# Substitutions in a nanobody against a DUF3223 protein

The target is a DUF3223 domain-containing protein from Pseudomonadota, and the sequence used may cover just one of its domains. The site is a largely helical surface of charged, polar and hydrophobic residues, bordered by strands and loops.

Target sequence: MAKKPFSLANGRSWSTRQEAIAHFTEMLGRYKVDETVPQGTDHDDLLALLQHYDRDVPQGQETKIGIGVERFAKGQCRGEGFTRPCFFVHRADGSSDDFSFIKAVRS

Starting nanobody (VHH), 117 residues: QVQLQESGGGLVQAGGSLRLSCKASGISLSSFLLTWYRQAPGKERELVALIPSEDKTYTVDSVKGRFTISRDNVQNTVYLEMNNLKPEDTAVYYCNALDIEKDVEYWGQGTQVTVSS

Predicted starting complex, target first:
């Protein structure tokens, strides 16, 4: 089997990284742009994903979680020559940033 | 040159069926996460269905039980079988292929589906 399982600290797991990405792709598709992800399973999965992502951020560089997550929301991100929907993290200090669940799962 | 080409759209009466195809050239779809999206005028592009390479499918609630995504790795094609179509299904339908290992994503040009009452 060439594919590796993927799991998160909140106990969520998938048999492959592609299945994990499918999970977050489906999750993103359930929201409208500017909609906040309510507290619950989706929020917990996104938080666990960012905790996973931040473990690989080099020392001295900013993390996606920063000083703490207040909420997640769907927004619009700029790609090369196009705009696509993505998740945003909104932090406890009022700052925000987009993040890629594809990059997070690959990390 | 990689291309995704959607086909099978058209005008259909409510309650009818259509089968969309998305044929790939320049890549083999067997290892890709394949997705159908749709976009109605003035609305954001929205997820319809997806199928990872392991063939576990997901569909959004609004089309669950009516739409089925499938892949044929021999034909290098992803399908969207659409049954019991409703006017609210009217949109341009786009296929998308993602190679997560290379972080490369491809889009088709779209095919129009129009459902009349």
């Amino acid at each position: 089997m060439a594919k590796k399982p993927f799991s998160l600290a909140n106990g969520r797991s998938w048999s492959t990284r592609q299945e994990a990405i499918a999970h977050f792709t489906e999750m993103l598709g359930r929201y409208k742009v500017d909609e906040t992800v309510p507290q619950g399973t989706d929020h917990d999965d996104l938080l666990a994903l960012l905790q996973h992502y931040d473990r690989d951020v080099p020392q001295g560089q900013e993390t996606k979680i920063g000083i703490g997550v207040e909420r997640f929301a769907k927004g619009q991100c700029r790609g090369e020559g196009f705009t696509r929907p993505c998740f945003f993290v909104h932090r406890a200090d009022g700052s925000s940033d987009d993040f890629s669940f594809i990059k997070a799962v690959r990390s | 040159q990689v291309q995704l080409q959607e086909s099978g759209g058209g005008l259909v009466q409510a309650g009818g069926s259509l089968r969309l195809s998305c044929k790939a050239s320049g890549i083999s779809l067997s290892s890709f996460l394949l997705t159908w999206y749709r976009q109605a005028p003035g609305k954001e592009r929205e997820l319809v269905a997806l199928i990872p390479s392991e063939d576990k499918t997901y569909t959004v609630d609004s089309v669950k039980g009516r739409f089925t995504i499938s892949r044929d790795n021999v034909q290098n094609t992803v399908y969207l079988e659409m049954n019991n179509l409703k006017p609210e299904d009217t949109a341009v339908y786009y296929c998308n292929a993602l190679d997560i290992e290379k972080d490369v994503e491809y889009w088709g040009q779209g095919t129009q589906v129009t459902v009349s009452s």

None of these binders has been made or tested; all structures and binding effects are computed. Each variant is compared with the parent sequence, meaning the best design so far. Numbering is sequential along each chain, with no antibody scheme, and residues are the binder's unless labelled as the target's.

## L50R

For the binder in complex with the target, L50R is predicted to be a strongly affinity-reducing change. In the parent, CDR2 residue L50 lies against target A22, T25 and E26 on a helix. The variant has no reliable modelled pose. Despite the nearby glutamate, a long, charged side chain probably fits this spot poorly.

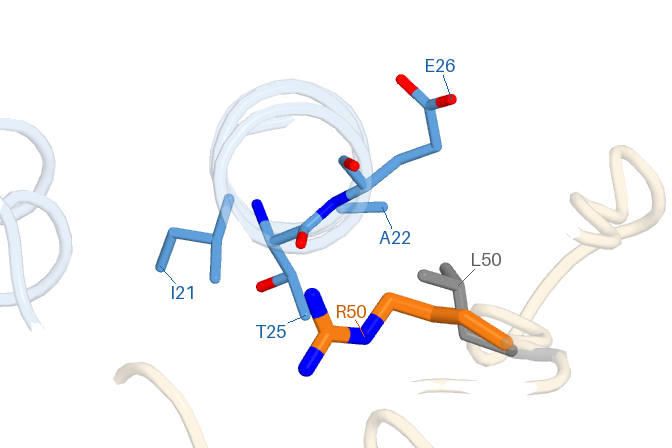
L50R laid onto the parent's pose near target A22, T25 and E26, with the old side chain gray, the new one orange and target residues blue. Throughout, dashed lines are the polar contacts of just the one model drawn; a bond that most other predictions lack is treated as absent in the text.

## S31R + S53F

Introducing S31R + S53F lowers predicted affinity. In CDR1, position 31 keeps its backbone hydrogen bond to target Q18. In CDR2, F53 reaches target K3 and keeps its own backbone bond to target Q18, but loses the serine's side-chain bond. L33 and L47 also lose packing against the helix. Neither substitution can be blamed separately.

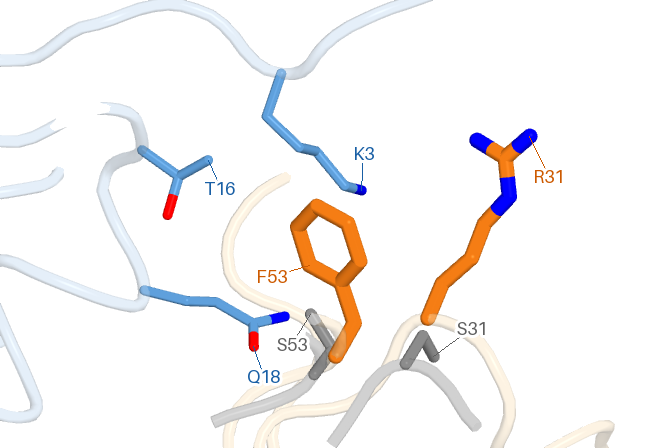
S31R + S53F beside target K3, T16 and Q18.

## E54T

Versus the parent sequence, E54T is expected to be about an equally good binder. CDR2 residue E54 rests against target T16 and E19, whereas threonine hydrogen-bonds to target E19. Replacing a like-charge neighbor with a bonding partner looks attractive, but lost helix packing elsewhere may offset it. The parent stays.

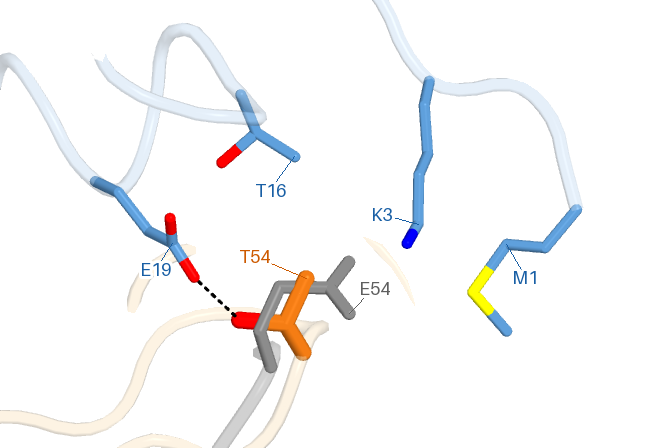
E54T beside target K3, T16 and E19.

## D103L

The predicted affinity of D103L is essentially unaltered. CDR3 residue D103 only grazes target I102, K103 and R106. Leucine settles against the last two, whose long side chains offer some nonpolar surface, but the backbone bonds from S31 and S53 to target Q18 disappear. The substitution is not kept.

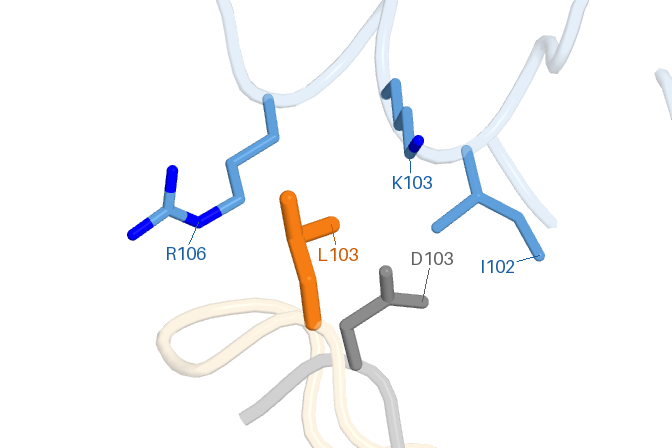
D103L beside target I102, K103 and R106.

## L33D

L33D seems, in the model, to diminish affinity sharply. CDR1 residue L33 normally touches target A22, and with aspartate no dependable pose emerges. A likely reason is that a carboxylate gives up water on burial and gains nothing from an alanine methyl group.

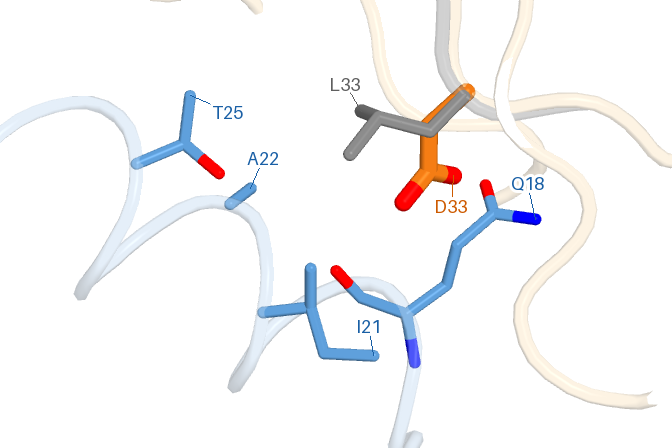
L33D laid onto the parent's pose near target I21, A22 and T25.

## L33Q + L50F

L33Q + L50F is computed to be an affinity-reducing change. Q33 trades packing on target A22 for a hydrogen bond to target T25, while F50 touches the same residues as leucine did. K56 gains a salt bridge to target E19, but S31 and S53 lose their bonds to target Q18. The pair may shift how the loops sit on the helix.

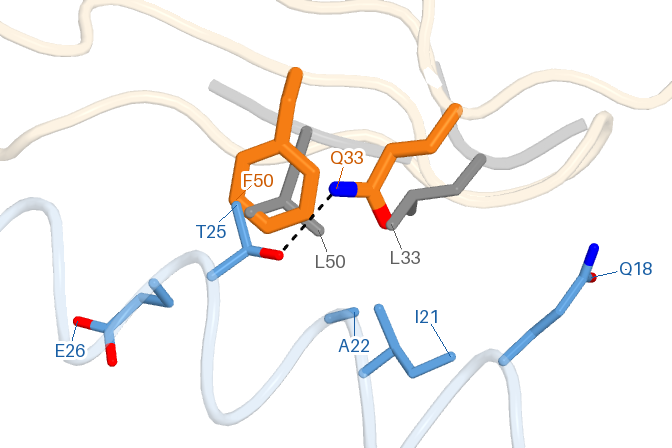
L33Q + L50F beside target A22, T25 and E26.

## L33Y + D103Q

Introducing L33Y + D103Q greatly lowers predicted affinity. No trustworthy pose remains for comparison. Tyrosine may be too large for the leucine's place against target A22, which would fit the other losses involving position 33, but D103Q could contribute.

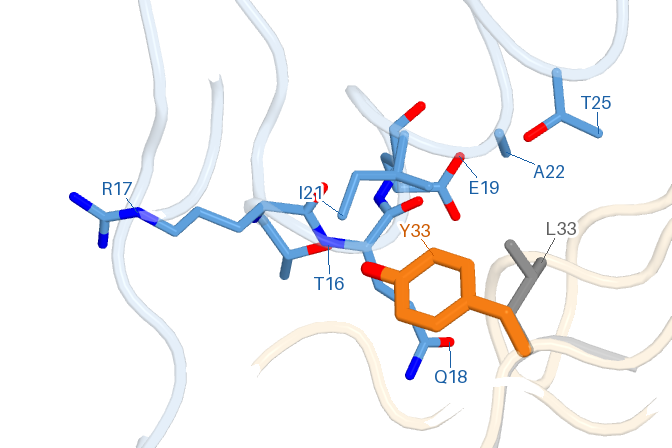
L33Y laid onto the parent's pose near target Q18, I21, A22 and T25.

## S53L + D103W

Versus the parent sequence, S53L + D103W is predicted to be the stronger binder. L53 gives up the serine's hydrogen bonds to target Q18 and makes little contact. W103 spreads across target I102, K103 and R106, which aspartate hardly reached. A broad indole ring suits such aliphatic and cationic neighbors, making it the likelier contributor, although the pair does not isolate it. Both substitutions enter the parent sequence.

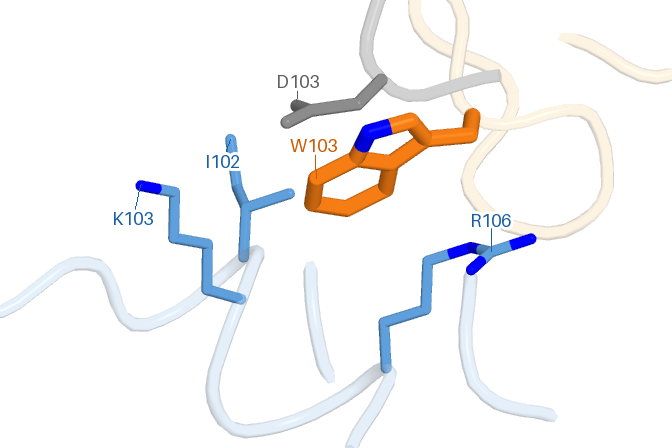
D103W beside target I102, K103 and R106.

## P52S

Predicted affinity for P52S is improved. In CDR2, proline simply rests on target E19, while serine hydrogen-bonds to it, and the backbone of E54 gains a bond to the same glutamate. A small hydrogen-bond donor plausibly suits this carboxylate better than a nonpolar ring. P52S is carried forward.

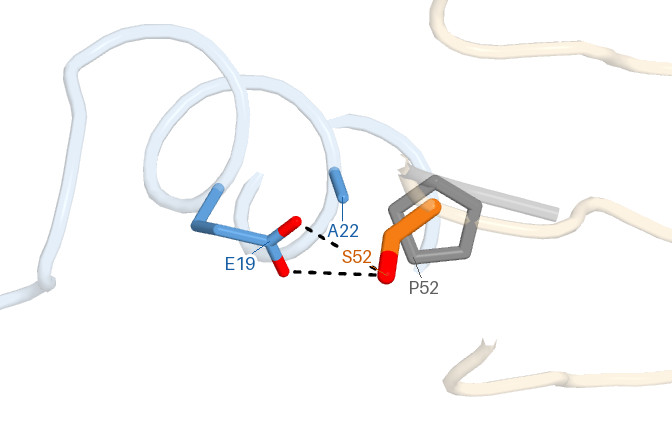
P52S beside target E19 and A22.

## S31T + K56R

S31T + K56R appears to enhance modelled affinity. T31 preserves the backbone bond to target Q18. In this parent, CDR2 residue K56 scarcely reaches target E19, but arginine's broad guanidinium group forms salt bridges with both target E19 and E26. E54 also exchanges its backbone bond to target E19 for a salt bridge with target K3. The contacts point toward R56, without separating it from T31. Both are kept.

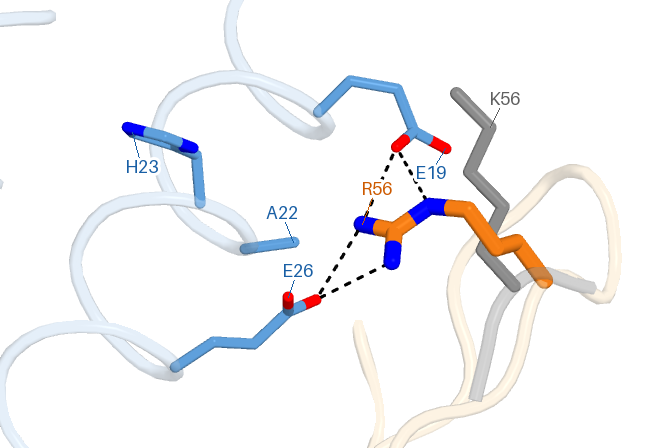
K56R beside target E19, A22 and E26.

## L53S

L53S, which restores the starting residue, is predicted to be an affinity-enhancing change. Leucine by now leans on target Q18, whereas serine recovers both backbone and side-chain hydrogen bonds to it. W103 also extends onto target R17 and I21. A small residue seems to suit position 53 better, which supports crediting tryptophan for the earlier paired gain. This variant becomes the parent sequence.

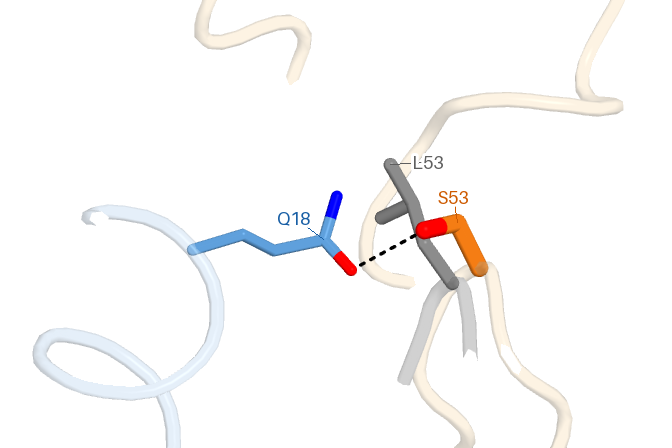
L53S beside target Q18.

## F32Y + I100T

Introducing F32Y + I100T keeps predicted affinity about level. CDR1 position 32 only brushes target Q18 with either ring. In CDR3, I100 contacts target R17 and Q18, and threonine retains just the latter, so the contact with target R17 may be dispensable. The parent is unchanged.

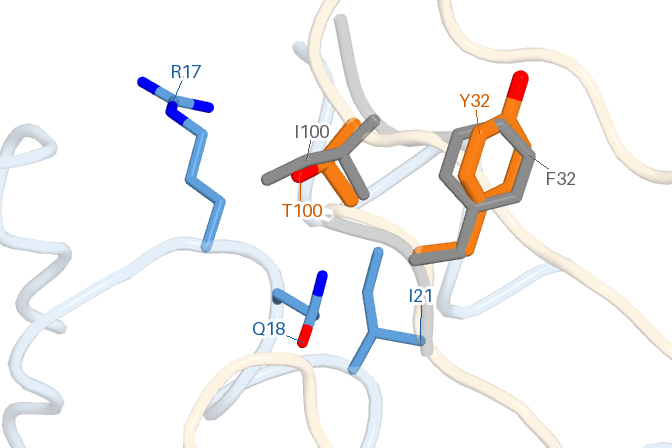
F32Y + I100T beside target R17, Q18 and I21.

## L50A + I100D

Versus the parent sequence, L50A + I100D is expected to be a much weaker binder. Alanine loses the leucine's hold on target A22, T25 and E26, and R56 loses its salt bridge to target E26. D100 leaves target R17 but gains a salt bridge to target K3 and a hydrogen bond to target Q18. These polar gains probably cannot repay the lost helix packing, though the aspartate may carry its own cost.

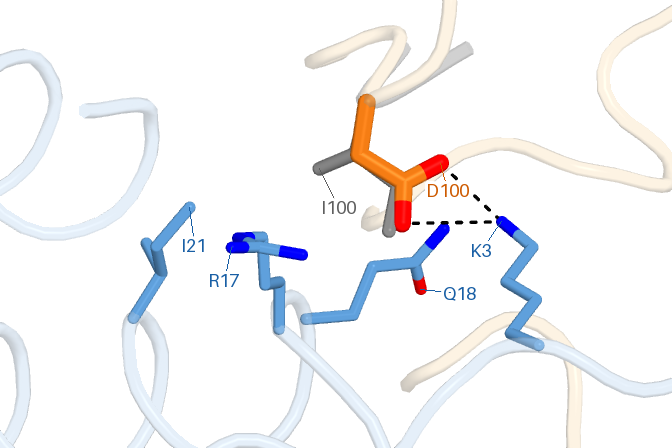
I100D beside target K3, R17 and Q18.

## F32Y + Y58P

Predicted affinity for F32Y + Y58P is compromised. Y32 remains marginal, and CDR2 position 58 still touches target E26 as proline. However, S53 moves its hydrogen bonds from target Q18 to target E19. Because F32Y was tolerated in another pair, suspicion falls on proline, which removes an aromatic surface and may distort the backbone.

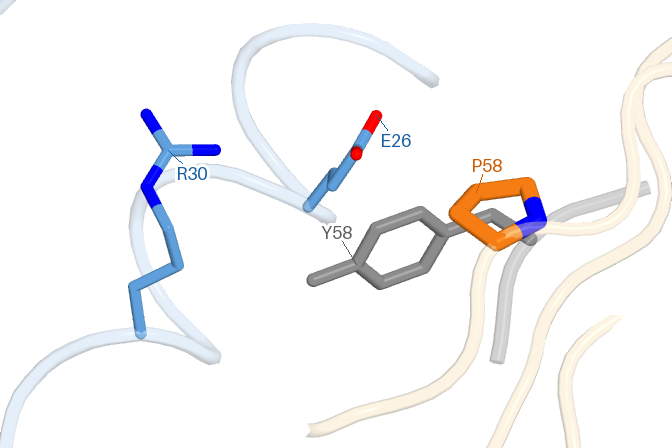
Y58P beside target E26 and R30.

## F32L + S53G

F32L + S53G seems to leave computed affinity intact. Position 32 again contributes little contact. Glycine loses the serine's bonds to target Q18, but the backbone of L33 picks one up, perhaps compensating. The serine's bonds are therefore not essential in this setting. Neither substitution is kept.

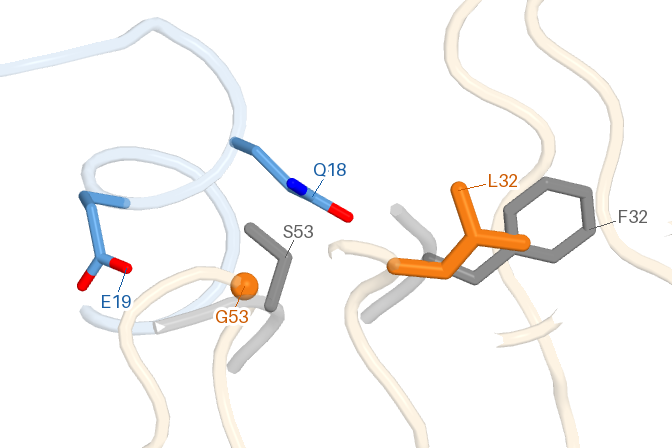
F32L + S53G beside target Q18 and E19.

## L98I + E101K

L98I + E101K is predicted to be an affinity-neutral change. In CDR3, isoleucine covers target I21 much as leucine does. Position 101 makes no lasting contact with either charge, which probably explains why the reversal is tolerated. The parent stays.

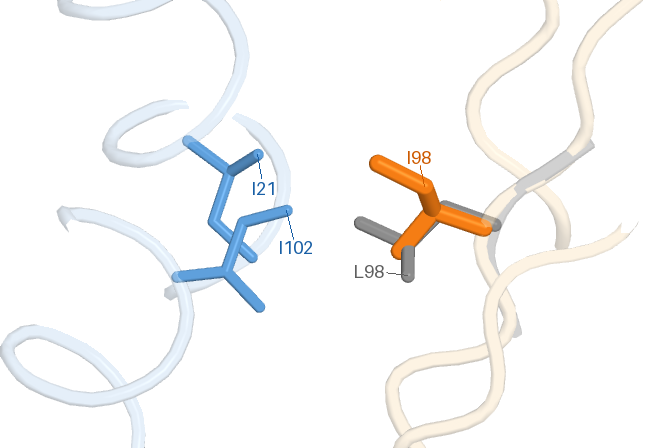
L98I beside target I21 and I102.

## The final design

The best design carries S31T + P52S + K56R + D103W, with position 53 back to serine. It is predicted to bind far better than the starting nanobody, and its interface is modelled with confidence.

Final sequence: QVQLQESGGGLVQAGGSLRLSCKASGISLSTFLLTWYRQAPGKERELVALISSEDRTYTVDSVKGRFTISRDNVQNTVYLEMNNLKPEDTAVYYCNALDIEKWVEYWGQGTQVTVSS

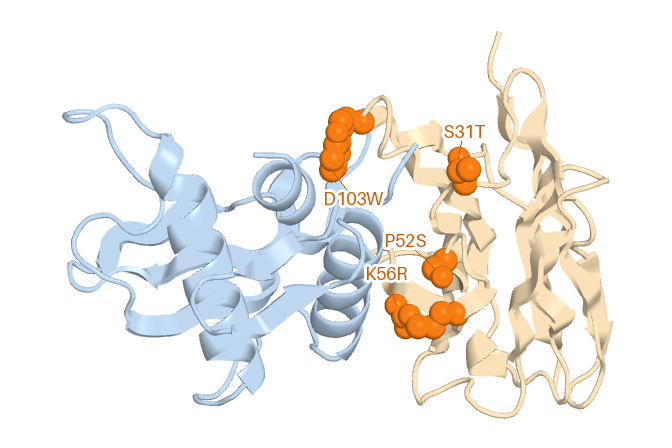
The final complex, with the target pale blue, the binder pale orange and side chains that differ from the start as orange spheres.

## What this target wants from a binder

The predictions favor leucines at positions 33 and 50, covering the helix around target A22. Every variant that replaces either fares worse, although only L33D and L50R isolate the effect. Charge at these positions is the clearest thing to avoid, and large changes in size look risky.

Around that center, the predictions favor a small hydrogen-bond donor at 52 for target E19, arginine at 56 for target E19 and E26, and a small residue at 53 beside target Q18, which also bonds to the backbone of position 31. Bulky hydrophobic residues at 53 and proline in place of Y58 are best avoided.

In CDR3, the favored residue at 103 is tryptophan, spanning target R17, I21, I102 and R106; leucine there brings no predicted gain. An aliphatic residue at 98 covers target I21, while positions 32 and 101 appear permissive. The salt bridge from E105 to target R84 and the framework contacts with target V33 and F82 complete the modelled interface, but no substitution probes their importance.